# Editing a nanobody against coenzyme PQQ biosynthesis protein D

The target is coenzyme PQQ biosynthesis protein D from Syntrophoarchaeum, possibly a single domain of it: MAVGNPKLKDSIELEEKSAYITRTSEAGMMLVDYKTNEVFEANETASIIVRLCDGKHTVDEIVDEIYANYDAQRSVIEKDVNQILKKMSEMKIIEM

The starting nanobody, numbered sequentially along its chain: EVQLVESGGGLVQAGGSLRLSCVASGIEKLFLDMAWYRQPPGNERDWVATIKNNQSKPADSVKGRFTVSRDNAKNTLYLQMNSLEPEDTATYYCWDTYAGIWGQGTLVTVSS

In silico complex, binder last:
Amino acid sequence: MAVGNPKLKDSIELEEKSAYITRTSEAGMMLVDYKTNEVFEANETASIIVRLCDGKHTVDEIVDEIYANYDAQRSVIEKDVNQILKKMSEMKIIEM
Amino acid sequence: EVQLVESGGGLVQAGGSLRLSCVASGIEKLFLDMAWYRQPPGNERDWVATIKNNQSKPADSVKGRFTVSRDNAKNTLYLQMNSLEPEDTATYYCWDTYAGIWGQGTLVTVSS
């Protein structure tokens, strides 16, 4: 209950991978922290999740969005989304 | 914490085959999206192939030669590498594809 809606840290922006890497990469975006100059690669699914980390979507709403576009059971997607958000919080990419 | 440990690398002759394994710990199950990357000597880390649920999507350079698969009961991701070429020589890493931390990897050396 103390967990709020996930929100990207204000210093993080989403950027095209081609602006940051020249090597081959799977589809997705770069997450760039302009305060620390750290960069993180995100795949296509993570990019969708991150765009919904605006402080205005619950975790359950994020799960629903992924579920609508993924061929897997909702309970499996829910576990994945929760683990991804936990990892991103531990890496200081998002706030909960 | 999530940990990904790669194994199965070694020395192999061109034209040969090798299967790499990646065992995950610190999570209840493998993520639906998982990937393999490789770092050739003196080069940047390149994407090799992704699996989304059970669908393998290889990079063009390895299409038709490399296949990703998973065994969810063992929390293990596999990379089957066939028709190996010397340019496939690299340290291979598995990755959860969401903004992870890279492990030590497993070295594959393909001799001509």

Every structure and binding effect here is computed rather than measured.

## K29V

The binder's Lys29, in CDR1, forms a salt bridge with the target's Asp80. Is K29V tolerated without loss of predicted affinity?

No, the design falls far below the starting nanobody and has no reliable docked structure. Valine is probably too short and nonpolar for this charged stretch of target helix.

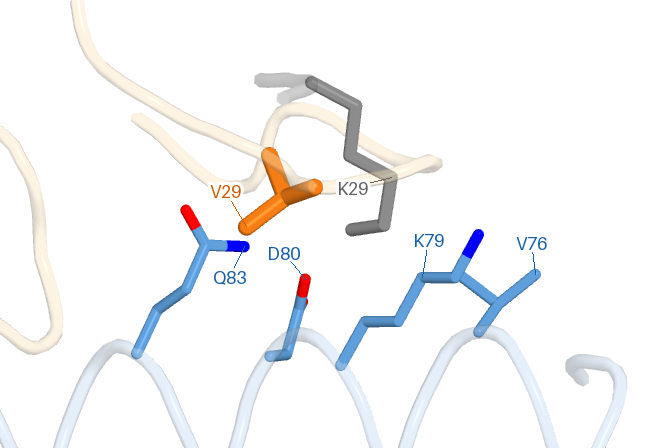
K29V overlaid on the earlier pose near Lys79 and Asp80, with the old side chain gray, the new one orange and target residues blue. Throughout, dashed lines are the polar contacts of just the one model drawn; only those that persist from model to model count as bonds in the text.

## A35D

The binder's Ala35, in CDR1, only grazes the target's Glu26. Is A35D expected to improve, impair or maintain binding?

It likely impairs binding severely, and the complex cannot be modelled with confidence. Aspartate may crowd a tight spot while also repelling Glu26.

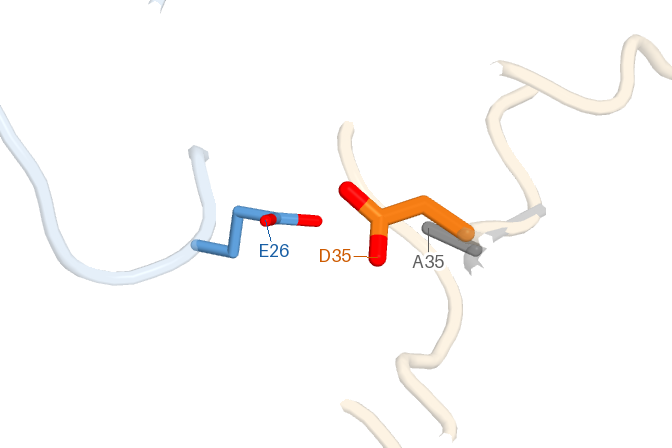
A35D overlaid on the earlier pose, beside the target's Glu26.

## T97A

In CDR3, the binder's Thr97 hydrogen-bonds to the target's Asn43. In what direction, if any, would T97A move predicted binding?

Sharply downward, with no dependable placement on the target. Alanine lacks threonine's hydroxyl and branched shape, either of which could help seat the loop.

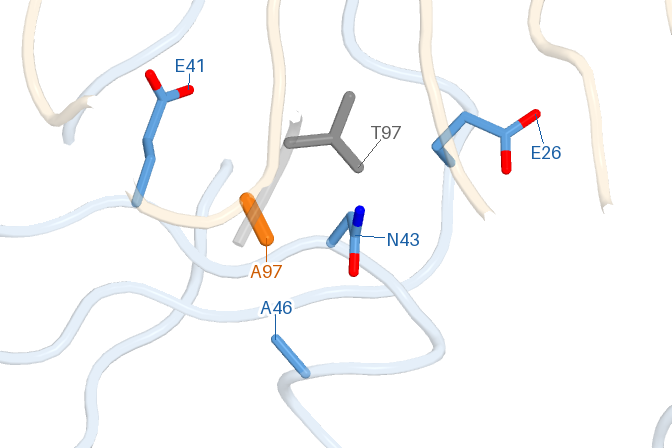
T97A with the target's Glu41, Asn43 and Ala46.

## A35T

The running best is still the starting nanobody, with Ala35 just brushing the target's Glu26. Does predicted affinity survive A35T?

No, it drops, though less than with aspartate, and the pose is again uncertain. Since a neutral replacement also does poorly, size probably matters here as well as charge.

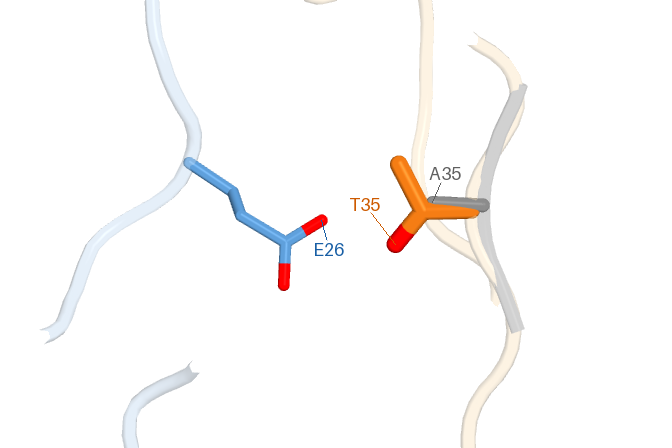
A35T overlaid on the earlier pose, next to the target's Glu26.

## Y98R

The binder's Tyr98, in CDR3, rests against the target's Asn43 and Ile84. Would Y98R be expected to strengthen, weaken or preserve binding?

It likely weakens binding greatly, leaving no convincing complex. A positive charge may be poorly suited to the nonpolar Ile84 and the target's nearby Lys87.

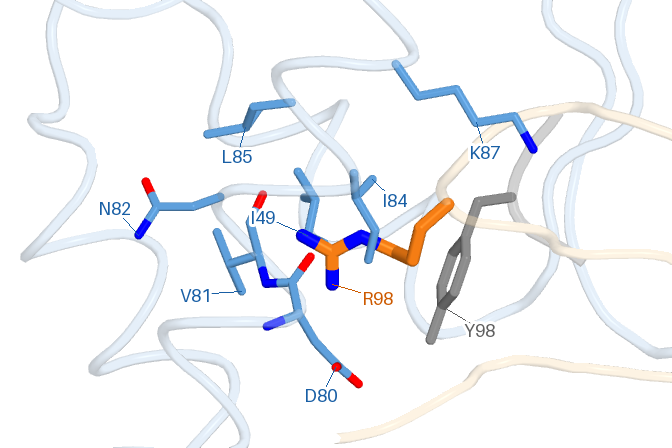
Y98R overlaid on the earlier pose, near the target's Asp80, Ile84 and Lys87.

## Y98I

The same Tyr98, lying against the target's Asn43 and Ile84, now becomes isoleucine. Which way, if at all, does Y98I shift predicted binding?

Upward, and this design becomes the running best. Ile98 nestles among the target's Leu31, Phe40, Ala42, Lys87 and Ile93, and its backbone hydrogen-bonds to Lys87. A compact hydrocarbon seems to fit this largely nonpolar pocket better than tyrosine or arginine.

Other contacts shift too. The binder's Thr97 gains contact with the target's Ile84, while the binder's Lys29 trades its Asp80 salt bridge for a backbone hydrogen bond to Gln83.

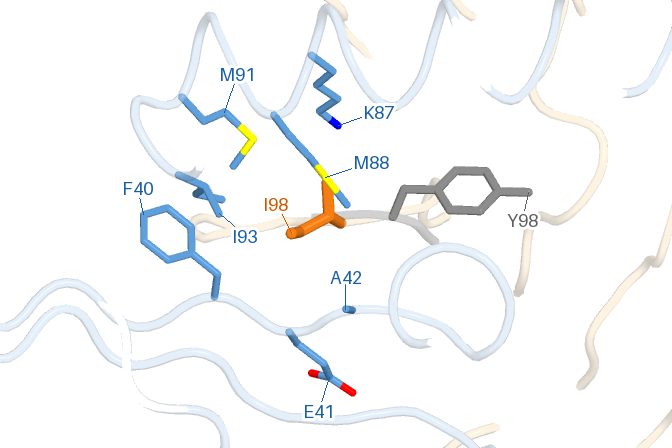
Y98I among the target's Phe40, Ala42, Lys87, Met88 and Ile93.

## I27V

With Y98I carried forward, the binder's Ile27, in CDR1, leans on the target's Gln83. Is I27V tolerated without loss of predicted affinity?

Yes, it is about unchanged, and the running best keeps Ile27. Valine still touches Gln83, so the extra carbon appears dispensable. Elsewhere, the binder's Lys29 regains its salt bridge to Asp80, and its Thr50 loses a hydrogen bond to Glu26.

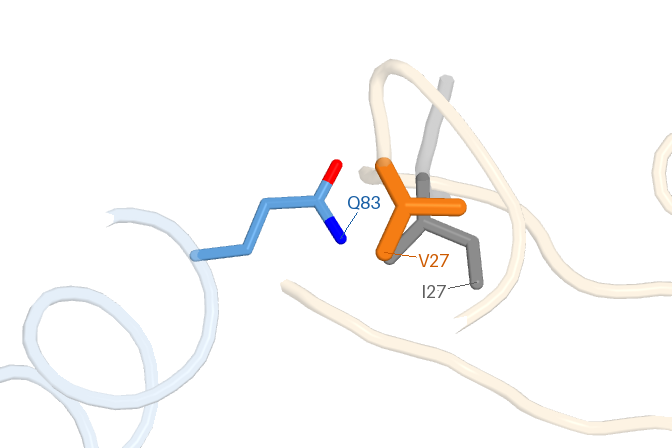
I27V beside the target's Gln83.

## L32W

The binder's Leu32, in CDR1, sits against the target's Tyr70 and Val76, with a backbone hydrogen bond to Asp80. Is L32W likely to improve, impair or maintain binding?

It is predicted to impair binding badly, and no trustworthy pose emerges. Tryptophan's double ring is probably too large for the space leucine fills.

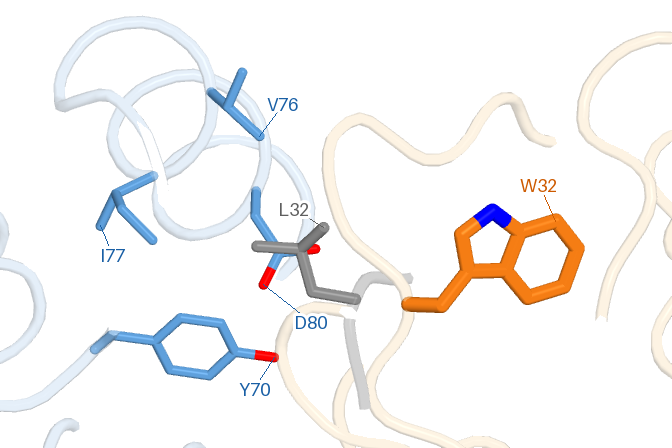
L32W overlaid on the earlier pose, among the target's Tyr70, Val76, Ile77 and Asp80.

## I27T

The binder's Ile27 contacts the target's Gln83. In what direction, if any, would I27T move predicted binding?

Steeply downward, with the docking left in doubt. Threonine has nearly the shape of the tolerated valine but carries a hydroxyl, which suggests that this position needs to be nonpolar, perhaps to support the loop itself.

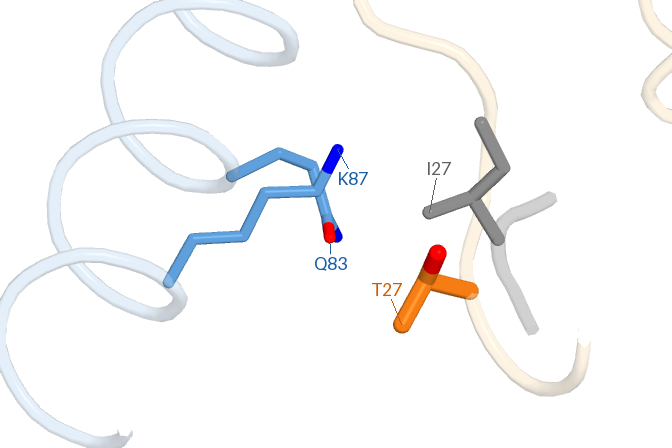
I27T with the target's Gln83 and Lys87.

## E28S

In the running best, Glu28 of CDR1 makes only glancing contact with the target's Gln83. Can the binder take E28S and keep its predicted affinity?

No, the loss is large and the pose unreliable. So slight a contact does not explain this. The negative charge may matter, since Glu28 pairs with the target's Lys79 in the starting design.

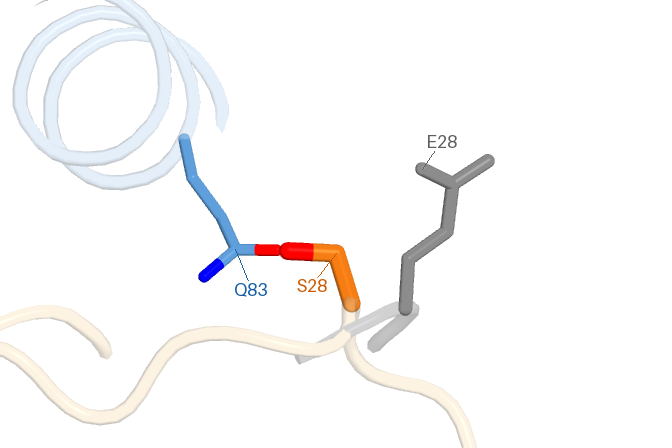
E28S overlaid on the earlier pose, near the target's Gln83.

## D33S

The binder's Asp33, in CDR1, hydrogen-bonds to the target's Thr45 and Tyr70 and also lies against Tyr70. Should D33S be expected to help, hurt or leave binding alone?

It likely hurts a great deal, and the binder finds no well-defined position. Serine can form hydrogen bonds, but it probably lacks the reach to replace the carboxylate.

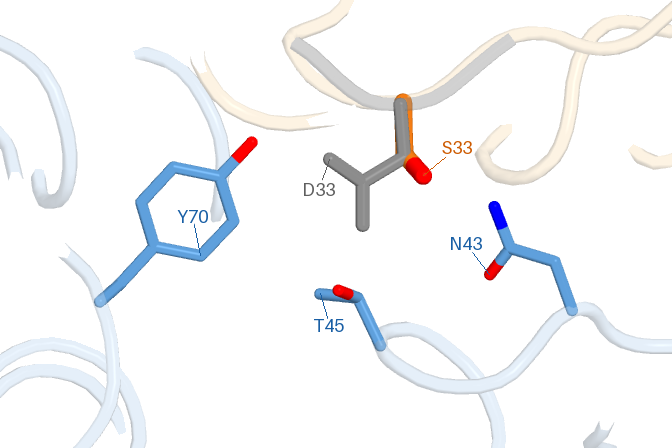
D33S overlaid on the earlier pose, with the target's Asn43, Thr45 and Tyr70.

## K52L

In CDR2, the binder's Lys52 forms a salt bridge with the target's Glu44. Where, if anywhere, does K52L take predicted binding?

Far downward, without a credible model of the complex. Leucine cannot form the salt bridge, and it presumably leaves Glu44 facing a nonpolar group.

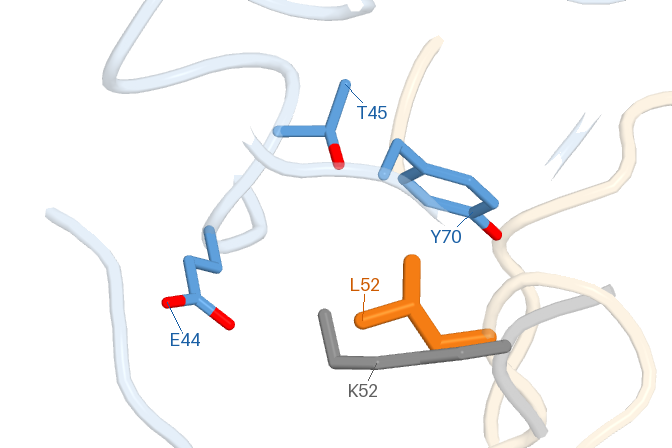
K52L overlaid on the earlier pose, with the target's Glu44, Thr45 and Tyr70.

## D33E

The binder's Asp33, hydrogen-bonded to the target's Thr45 and Tyr70, now grows by one carbon. Is D33E tolerated without loss of predicted affinity?

Yes, and predicted affinity even improves, so D33E joins Y98I in the running best. Glu33 lies against the target's Asn43 and Thr45 and hydrogen-bonds to both the side chain and backbone of Thr45.

The added reach apparently outweighs a close approach to the target's negative Glu26 and Glu44. Nearby, the binder's Lys52 gains contact with the target's Tyr70, while its Leu32 and Asn53 lose contacts there.

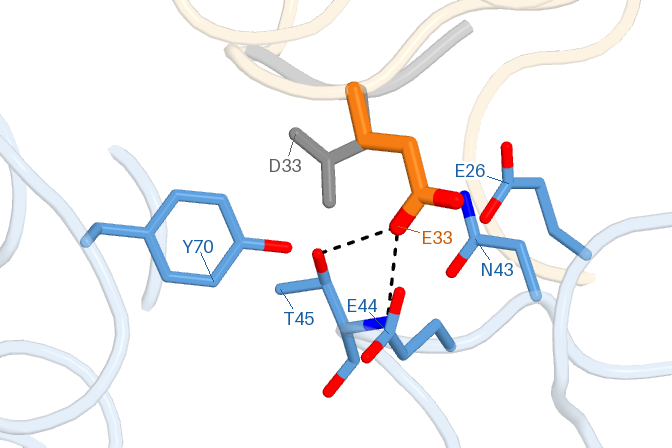
D33E among the target's Glu26, Asn43, Glu44, Thr45 and Tyr70.

## F31M

The binder's Phe31, in CDR1, lies across the target's Gln83 and Ile84. Is F31M expected to improve, impair or maintain binding?

It likely impairs binding heavily, and the modelled placement becomes doubtful. Methionine is also nonpolar, but its flexible chain may be a poor substitute for a broad, rigid ring against this helix.

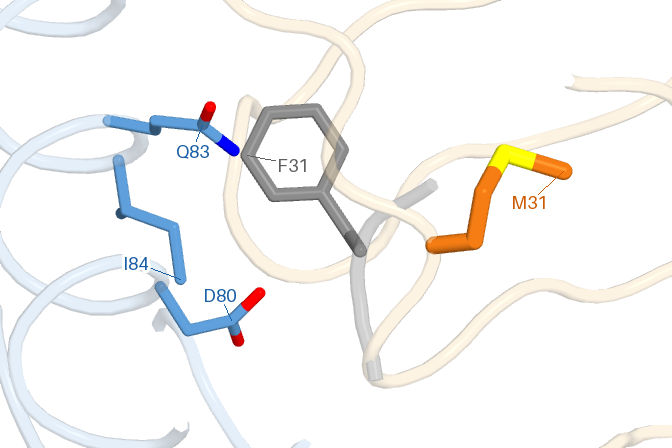
F31M overlaid on the earlier pose, with the target's Asp80, Gln83 and Ile84.

## K29E

The binder's Lys29 pairs with the target's Asp80 in the running best, a salt bridge that comes and goes between models. In what direction, if any, would the charge reversal K29E move predicted binding?

Upward, and K29E is carried forward with Y98I and D33E. Glu29 rests on the target's Lys79, forms a salt bridge with it and makes a backbone hydrogen bond to Gln83. The binder's Glu28 gives up contact with Lys79, and its Leu32 regains Tyr70.

This helix offers both charges side by side, which may explain why lysine and glutamate each find a partner while valine fares badly.

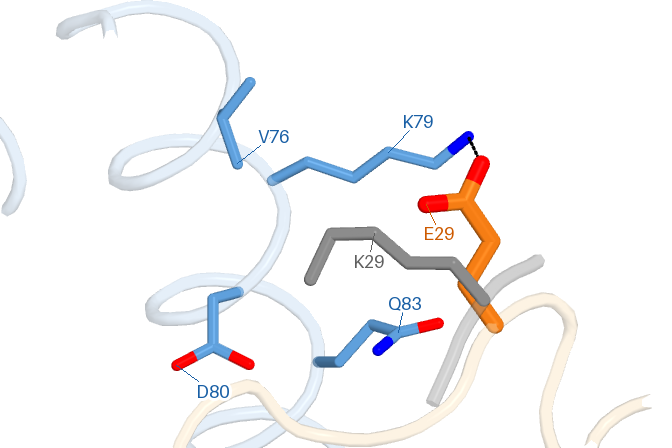
K29E with the target's Val76, Lys79, Asp80 and Gln83.

## T97D

The binder's Thr97 now shares a backbone-to-backbone hydrogen bond with the target's Asn43 and touches Ile84. Does predicted affinity hold up under T97D?

No, it falls a long way, and no firm pose is found. A carboxylate is probably unwelcome against Ile84. Together with the alanine result, this suggests that threonine's branched, partly nonpolar shape matters.

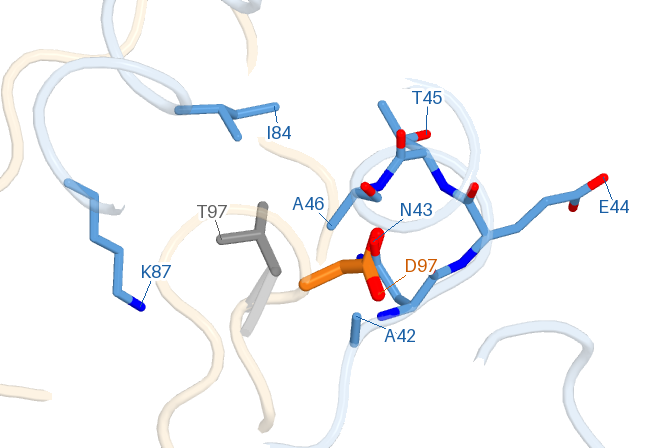
T97D overlaid on the earlier pose, near the target's Ala42, Asn43, Ile84 and Lys87.

## E28D

The binder's Glu28 only skims the target's Gln83. Would E28D be expected to raise, lower or maintain binding?

It likely maintains binding, and the running best keeps Glu28. Asp28 makes a backbone hydrogen bond to Gln83, and the binder's Glu33 gains contact with the target's Glu44. Set beside the serine result, this suggests that charge matters more than length here.

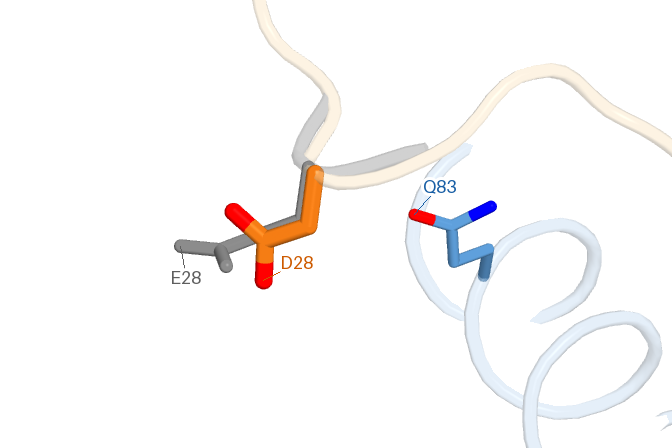
E28D next to the target's Gln83.

## D96W

In CDR3, the binder's Asp96 forms a salt bridge with the target's Lys87 and a backbone hydrogen bond to Asn43. Which way, if at all, would D96W move predicted binding?

Downward, so Asp96 stays. Trp96 keeps the backbone bond and spreads over the target's Gln83, Ile84 and Lys87, but the salt bridge is gone.

The binder's Phe31 loses Ile84, its Val2 loses Lys87, and its Glu29 loses the bond to Gln83. Despite some new CDR1 contacts, the ring's added surface seems not to repay the lost charge pair and the disturbance to its neighbors.

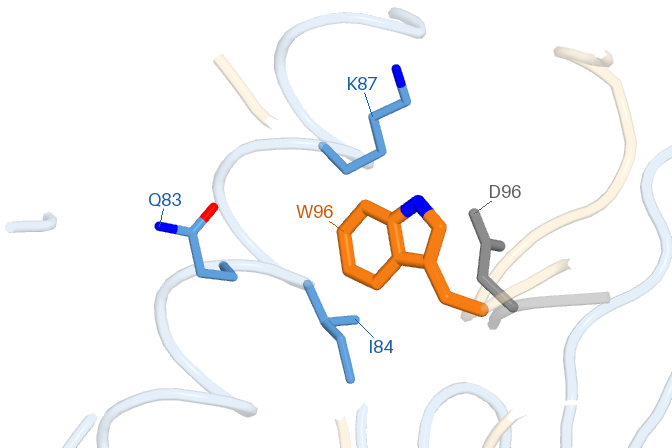
D96W with the target's Gln83, Ile84 and Lys87.

## What does this target want from a binder?

The best design overall carries Y98I, D33E and K29E. It is predicted to bind far better than the starting nanobody, with a confidently modelled interface.

Its sequence: EVQLVESGGGLVQAGGSLRLSCVASGIEELFLEMAWYRQPPGNERDWVATIKNNQSKPADSVKGRFTVSRDNAKNTLYLQMNSLEPEDTATYYCWDTIAGIWGQGTLVTVSS

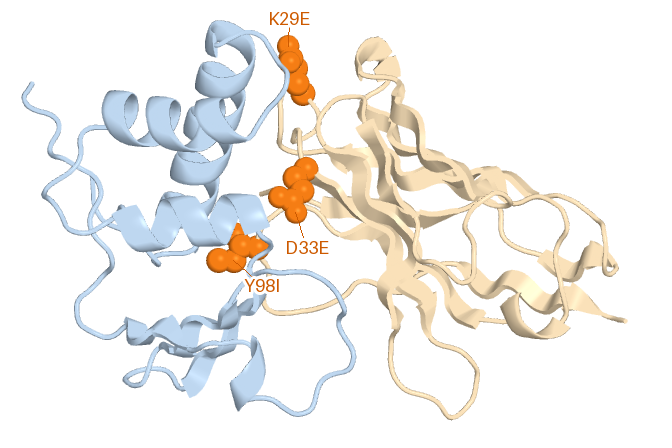
The whole final complex, with the target pale blue, the binder pale orange and the side chains changed from the start as orange spheres.

In CDR3, the predictions favor a compact hydrophobic residue, Ile98, in the pocket formed by the target's Leu31, Phe40, Ala42, Lys87, Met88 and Ile93. Beside it, they favor the binder's Thr97 against Ile84 and its Asp96 paired with Lys87. The loop's backbone also hydrogen-bonds to the target's Glu41 and Asn43.

In CDR1, they favor an aromatic Phe31 over the target's Gln83 and Ile84, and a medium-sized Leu32 against Tyr70 and Val76. Glutamate suits binder position 29, where it reaches Lys79, and position 33, where it reaches Thr45. Binder position 27 appears to need a nonpolar side chain, 28 an acidic one and 35 a small one. In CDR2, a positive Lys52 complements the target's Glu44.

The predictions disfavor removing these charges, adding charge at binder positions 35, 97 or 98, and placing tryptophan at 32 or 96. Even a light contact is no sign that a position can be changed freely.